Q: What chemical problem does this site pose for a binder?

A: The target, a DUF99 family protein from unclassified Candidatus Bathyarchaeota, presents strands and a helical face rich in nonpolar side chains, with charged residues alongside. A binder has to cover the greasy surface while accommodating those charges. All the structures and binding outcomes here come from computation, and none from measurement.

Q: The target sequence is: MGITRLRRVKREIRVLGLASRPRDDGYTVVGVVYRGSLWLDGVLALRLGGGEEPTRGIAEAVRASPHHPQIRVILLQDEQLEGLRPDPYGLRREAERPVIALSRQPSWPEPPEGIYAIGFELELGGSRLHVLSVGLRSLEASAVLRASTRRGETTPEALRVAGLIAEAWSKQKT

The starting minibinder, 71 residues long, is: MSAAEERYRELLRKGYRGEITDEEIEELKRLAPEVLSEEERAKPSAFALPRPEGYRVLILENGVFTVFDIR

Here is the predicted structure of the unmutated complex.
């Protein structure tokens, strides 16, 4: 899976933020589609059972979503996944969209052959973050992150809202 | 595509637009077993409706809505 070119990153670029919270022996997983940092376009949800491989399950849910054609980039952040560790390279390939992963303590392995990835640092809201960009050049990934994050904030809005939904859903009786 | 499928998808679009009513949510629940396989029904459908202080989230799973608010 090679490099994706984003012509001029717009303020309303559609991004998907993924979050998860433990529930029983598995996870509730929520994706939120945002136009940049402006407003929410949609939500996707799935449950992962204990031992279930997370990357393929998430990618399938993303591909099956009515929002998939419009999503330009998938955002991941360690803090919003709470122990769930989807493979950003596998997700790039299986969901067919570039992936930007954020971490304060990165431990990403080397990309597999045929997958473009670049690691770099970026400041959001005065906090320095490590970024893994899969399928986008660093300049384009930086522009996506800036468009997706409200001024002064340290977390892209799609990720923040996905985390709130995942937290609330994980606490519901079903 | 059957009429039930068309109506189901219309109601889903209303949900995505934040325009679905409580009565239409009940209709969506009635249509789901007619339109979706058992396997498809097990997968959640989710919506977020804007509110003055955040969102009302609806998750349809196995014919049952789970409804909660976030800020």
């Amino acid at each position: 899976m090679g490099i994706t070119r984003l012509r001029r990153v717009k303020r309303e670029i559609r991004v998907l933020g993924l979050a998860s919270r433990p529930r029983d022996d598995g996870y509730t997983v929520v994706g939120v589609v945002y136009r940049g940092s402006l407003w929410l376009d949609g939500v996707l949800a799935l449950r992962l059972g204990g031992g279930e491989e997370p990357t393929r399950g998430i990618a399938e849910a993303v591909r099956a979503s009515p929002h998939h054609p419009q999503i330009r980039v998938i955002l991941l952040q360690d803090e919003q996944l709470e122990g769930l560790r989807p493979d950003p390279y596998g997700l790039r390939r299986e969901a067919e969209r570039p992936v930007i992963a954020l971490s304060r303590q990165p431990s990403w392995p080397e990309p597999p052959e045929g997958i473009y990835a670049i690691g770099f640092e970026l400041e959001l809201g005065g906090s320095r973050l490590h970024v893994l960009s899969v399928g986008l050049r660093s300049l384009e990934a930086s522009a996506v992150l800036r468009a997706s994050t409200r001024r002064g904030e340290t977390t892209p809005e799609a990720l923040r809202v996905a985390g709130l939904i995942a937290e609330a859903w994980s606490k519901q009786k079903t | 595509m059957s009429a039930a499928e068309e109506r189901y998808r219309e109601l889903l679009r209303k949900g995505y637009r934040g325009e679905i009513t409580d009565e239409e949510i009940e209709e969506l629940k009635r249509l789901a077993p007619e339109v979706l396989s058992e396997e498809e029904r097990a997968k959640p459908s989710a919506f977020a409706l804007p509110r003055p202080e955040g969102y009302r989230v609806l998750i349809l799973e196995n014919g049952v809505f789970t409804v909660f608010d976030i800020r």

True or false: A46V, in the binder's first strand, weakens predicted binding.

A: True, and by a large margin. The binder's A46 rests against the target's V43, whereas the valine mutant cannot be placed on the target with confidence. A branched side chain may be too bulky here, though that is only an inference. The starting design remains the parent, the best design so far, on which each mutant is built.

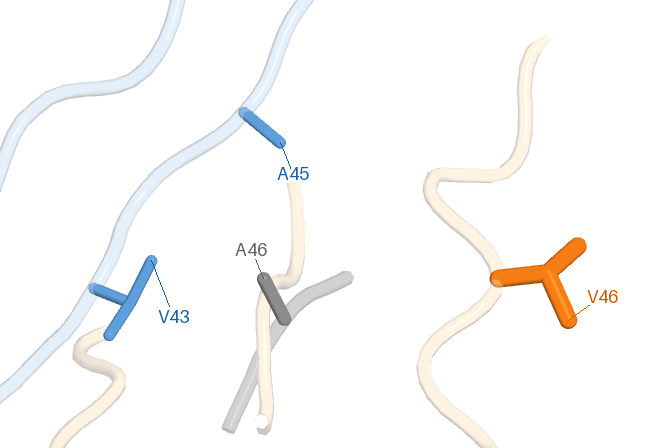
A46V, overlaid on the parent's pose near target V43 and A45, with the old side chain gray, the new one orange and target residues blue. Only one of the repeated predictions is pictured each time, with dashes for its possible hydrogen bonds; the text follows the consensus of the predictions, so the two can differ.

Q: Does T66Q, in the third strand, give the target a stronger partner than the parent?

A: No, an equivalent one is predicted. Like threonine, glutamine lies against the target's Q172, and it also hydrogen bonds to target W169. Binder R71 gains a backbone hydrogen bond to target R160. These bonds may merely replace bonds to water, and T66 stays.

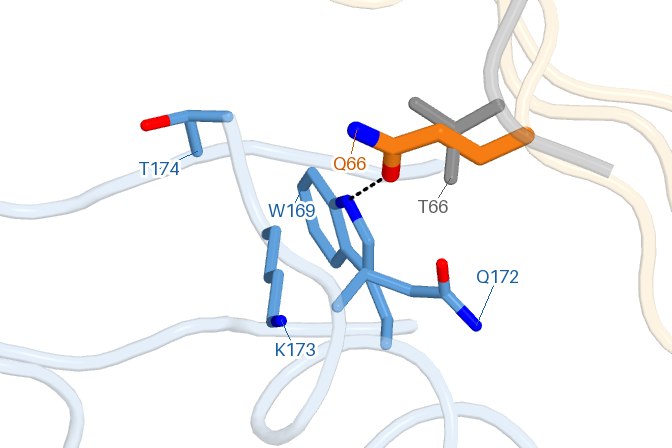
T66Q beside target W169 and Q172.

Q: Which better describes I59Y, in the second strand: a stronger binder than the parent, or a weaker one?

A: A much weaker one, by prediction. Isoleucine sits against the target's W169. Tyrosine keeps that contact, adds a hydrogen bond to it and reaches target A45, but binder F68 loses touch with target W169 and Q172. The ring probably disturbs the neighboring packing, so I59 is retained.

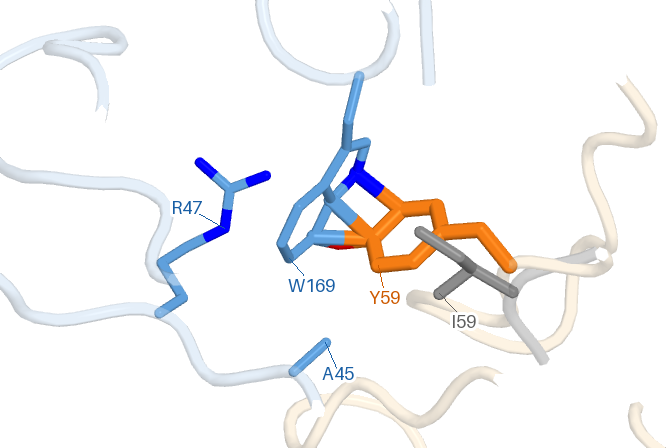
I59Y with target A45, R47 and W169.

Q: True or false: I70Y, in the third strand, weakens predicted binding.

A: False; it barely shifts. Isoleucine covers the target's helical L164 and I165. Tyrosine keeps L164, trades I165 for V161 and hydrogen bonds to target R160, while binder V57 and I59 pick up target V43 and A45. The exchange seems even, and the parent stands.

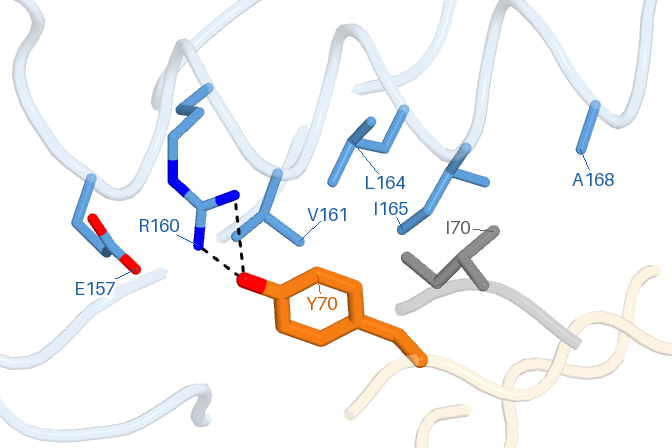
I70Y near target R160, V161, L164 and I165.

Q: Does the loop substitution S37D make a stronger partner?

A: No, the two are computed to bind about equally. Neither serine nor aspartate has a lasting contact with the target, so the new charge presumably has little to act on. S37 stays.

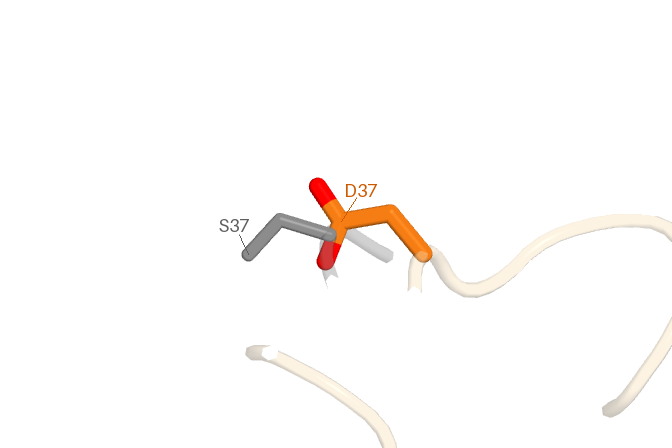
S37D, with no target residue close enough to draw.

Q: Is Y8F, in the first helix, stronger or weaker than the parent?

A: Neither; predicted binding is equivalent. The substitution removes a hydroxyl from a ring that does not steadily touch the target in either form, and it is not carried forward.

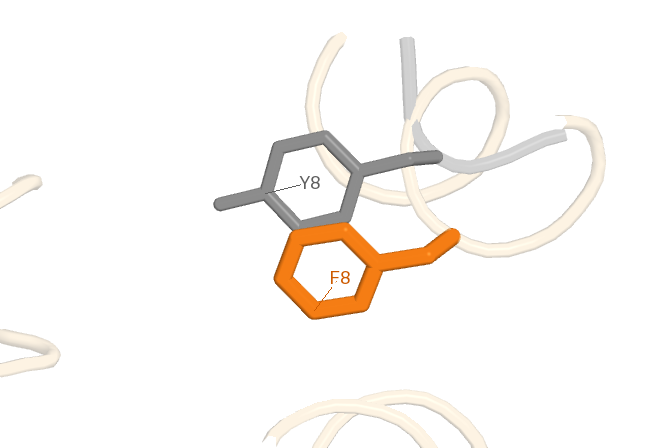
Y8F, with no target residue in drawing range.

Q: True or false: Y16R, in that same helix, makes a weaker binder.

A: False; modelled binding hardly moves. Tyrosine leans on the target's loop residue P66, while arginine gives that up and only grazes target D41. The proline contact therefore seems to contribute little. The parent keeps Y16.

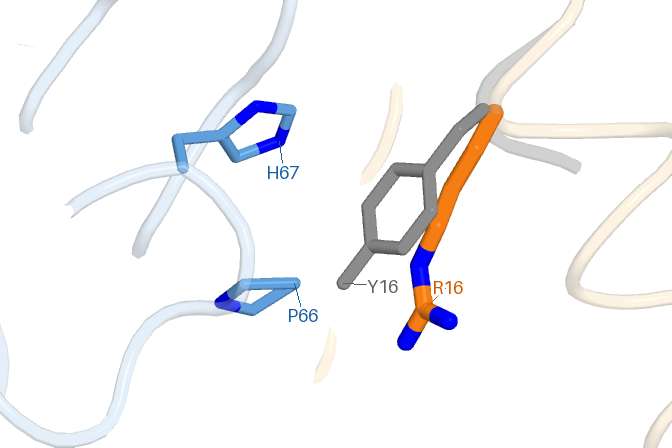
Y16R near target P66 and H67.

Q: Does A48D, in the first strand, give the target a stronger partner?

A: No, a weaker one is predicted. Alanine meets the target's L40, and aspartate meets both L40 and V43. Binder Y55 and V57 also gain contacts, with target W39 and V43. However, a carboxylate pressed against nonpolar groups sheds water without finding a countercharge, which may explain why the mutant is rejected.

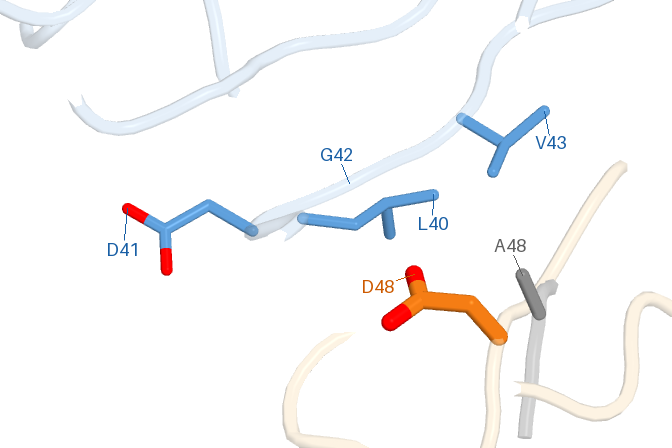
A48D beside target L40, D41 and V43.

Q: Which describes P50Q, further along that strand: stronger or weaker?

A: Stronger, in the prediction, and it becomes the parent. Neither residue holds a steady target contact. Elsewhere, binder I59 gains target A45, while binder P44 loses target A45 and L46. These shifts do not explain the gain. Replacing proline frees the backbone and restores its amide hydrogen, which may suit a strand.

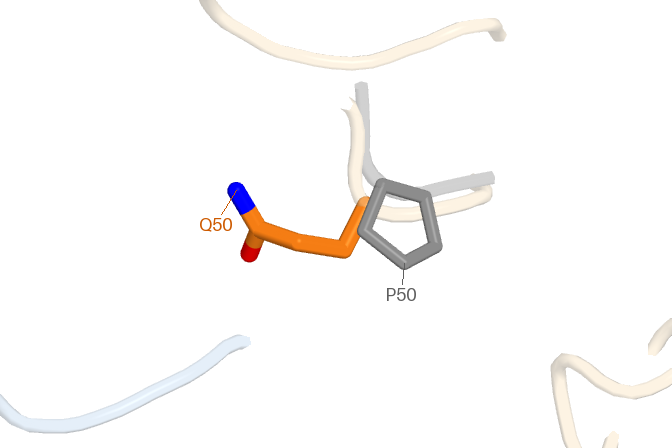
P50Q, with no target residue near enough to show.

Q: True or false: A48G weakens this parent's predicted binding.

A: False, it strengthens it, and the glycine is carried forward. Alanine rested on the target's L40, whereas glycine only brushes L40 and V43. Binder Q50 now lies against target W39 and hydrogen bonds to the L40 backbone, and binder P44 regains target L46, although binder F68 and I70 lose target I165. Removing the methyl plausibly lets the strand settle closer, which also fits the poorer result with the larger aspartate.

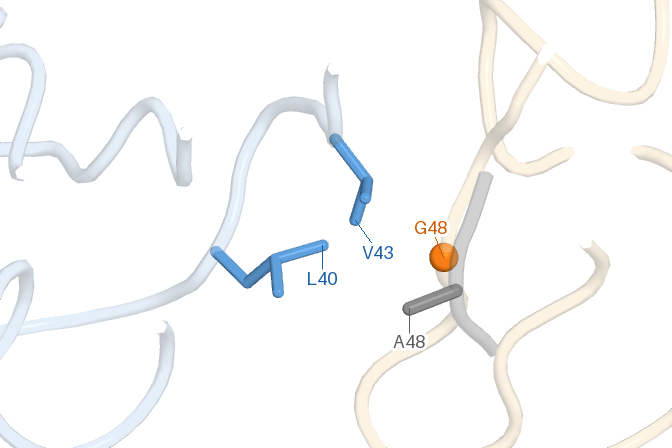
A48G with target L40 and V43.

Q: Does I59V make a stronger partner than the parent?

A: No, it is expected to be weaker. In this parent, isoleucine touches the target's A45 and W169, but valine, a carbon shorter, reaches only W169. It probably underfills the space, so isoleucine stays.

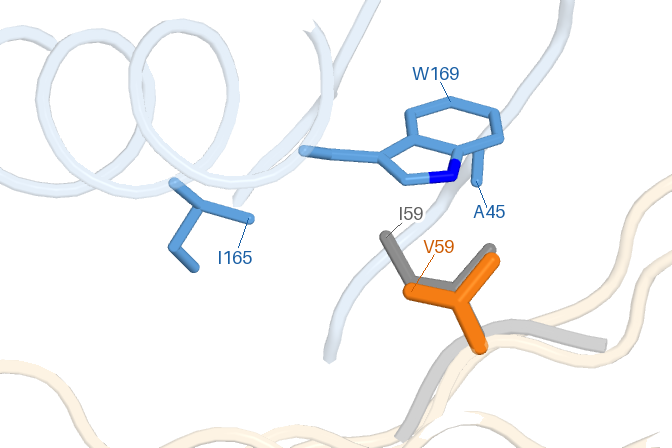
I59V among target A45, I165 and W169.

Q: Is P44D, in the loop before the first strand, a stronger binder or a weaker one?

A: A stronger one by prediction, and the new parent. Proline lay against the target's A45 and L46. Aspartate contacts target L46, R47 and W169, forming a salt bridge with R47 and a hydrogen bond to its backbone. Binder E61 gains a salt bridge to target R23, binder N62 hydrogen bonds to R47, and binder Q50 settles against target L40, though binder I59 loses target A45. An acid appears well suited to this positively charged patch.

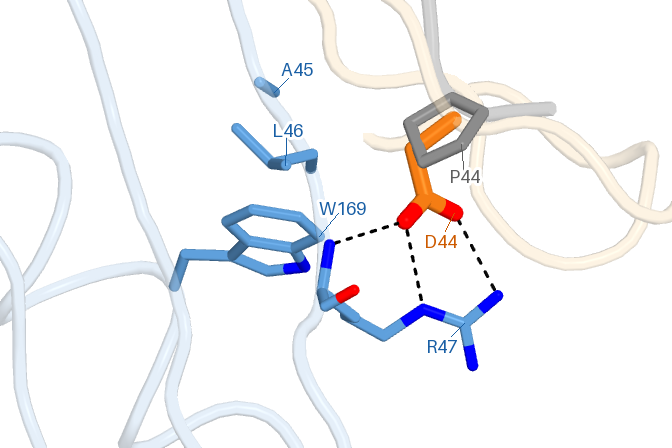
P44D near target L46, R47 and W169.

Q: True or false: E61R, in the second strand, lowers predicted affinity.

A: True, it becomes weaker. Glutamate pairs with the target's R23 and R47 and hydrogen bonds to its W169. Arginine still touches R47 and W169, but gives up those bonds and brings positive charge next to R47. Binder D44 also loses its packing on target L46 and R47 and its bond to the R47 backbone. Repulsion is a likely cause, and E61 is kept.

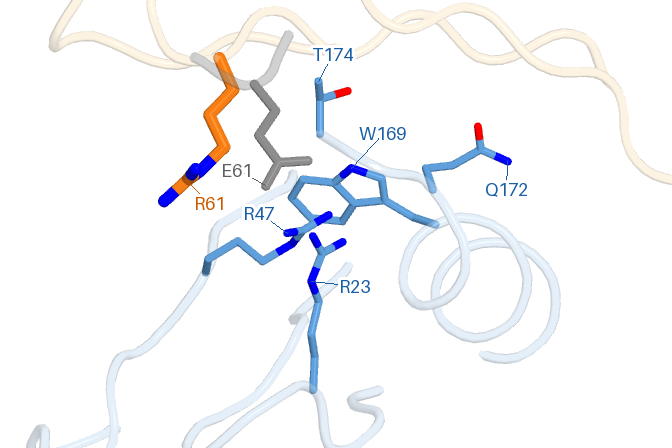
E61R facing target R23, R47 and W169.

Q: Does D44M give the target a stronger partner?

A: No, the modelled partner is weaker. Methionine lies against target A45, L46 and W169 but cannot reproduce aspartate's bonds to R47. Binder E61 also loses its salt bridge to target R23 and its hydrogen bond to W169. New nonpolar contacts from binder I59 and F68 apparently fail to compensate. Since aspartate outperforms both proline and methionine, its polar bonds probably matter, and it stays.

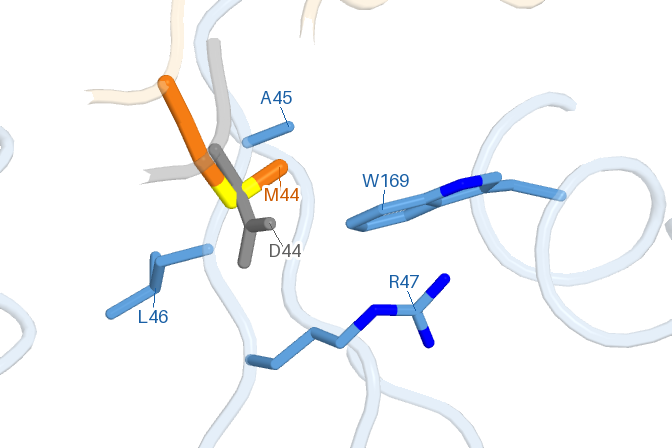
D44M beside target A45, L46, R47 and W169.

Q: Which better describes I59F: stronger than the parent, or weaker?

A: Far weaker, as predicted binding goes, so it is dropped. Isoleucine here touches only the target's W169. Phenylalanine adds target V30, A45 and I165, but binder V57 loses target V43 and binder T66 loses target Q172. As with tyrosine, the ring seems to make its contacts at its neighbors' expense, suggesting that bulk was the trouble there too.

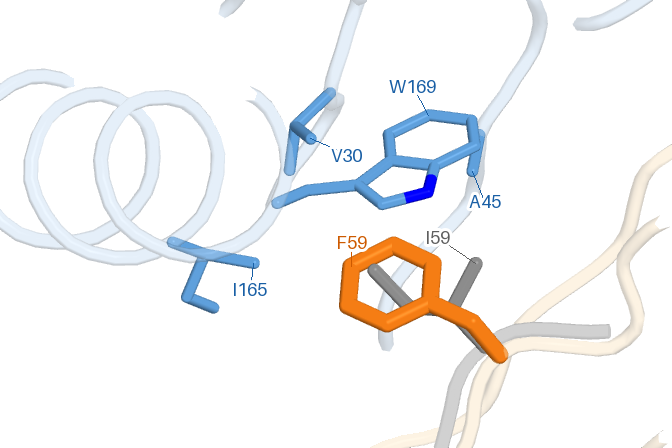
I59F among target V30, A45, I165 and W169.

Q: True or false: the loop substitution E53D makes a weaker binder.

A: False; computed binding is about the same. Both acids lack steady target contacts, and binder Q50 loses its packing against target L40 with no evident cost. The parent is unchanged.

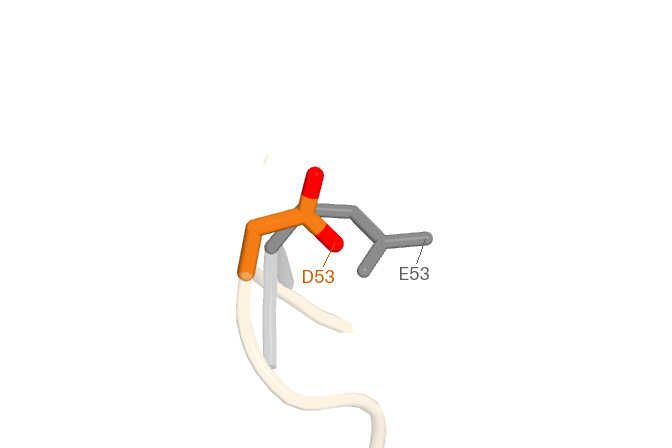
E53D, with no target residue close enough to appear.

Q: Which design is best overall?

A: P44D/A48G/P50Q, which is predicted to bind far better than the starting design, with a confidently modelled interface.

Its sequence is: MSAAEERYRELLRKGYRGEITDEEIEELKRLAPEVLSEEERAKDSAFGLQRPEGYRVLILENGVFTVFDIR

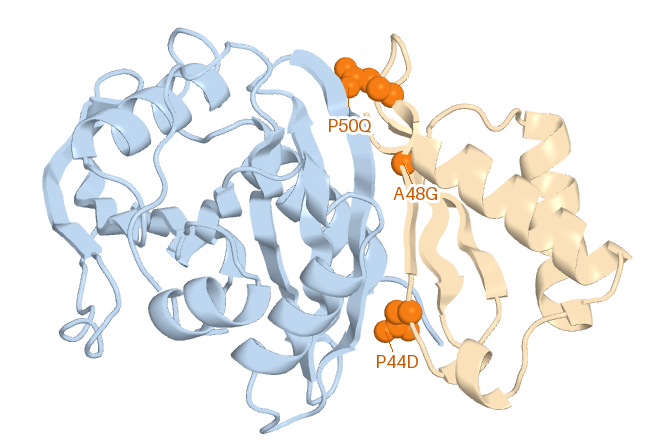
The final complex, with the target pale blue, the binder pale orange and the side chains that differ from the start as orange spheres.

Q: What does this target want from a binder?

A: The predictions favor a closely fitted nonpolar center with acids beside it. Binder D44 and E61 pair with target R47, E61 also reaches R23, and N62 adds a hydrogen bond. Along the target's L40 and V43, they favor small residues, alanine at binder position 46 and glycine at 48, with glutamine at 50 bonding to the target backbone.

Against target W169, binder position 59 does best with isoleucine among the residues tried. Binder Y55, V57, F68 and I70 cover the remaining nonpolar surface, including target V161, L164, I165 and A168, though of these only I70 is varied. Positions 8, 16, 37, 53, 66 and 70 tolerate the substitutions tried without predicted gain.

The predictions argue against valine at 46, aspartate at 48, proline at 50, an aromatic ring or a shorter chain at 59, a nonpolar residue at 44 and a positive charge at 61. Extra contacts alone are a poor guide, since several mutants that touch more target residues are predicted to bind less well.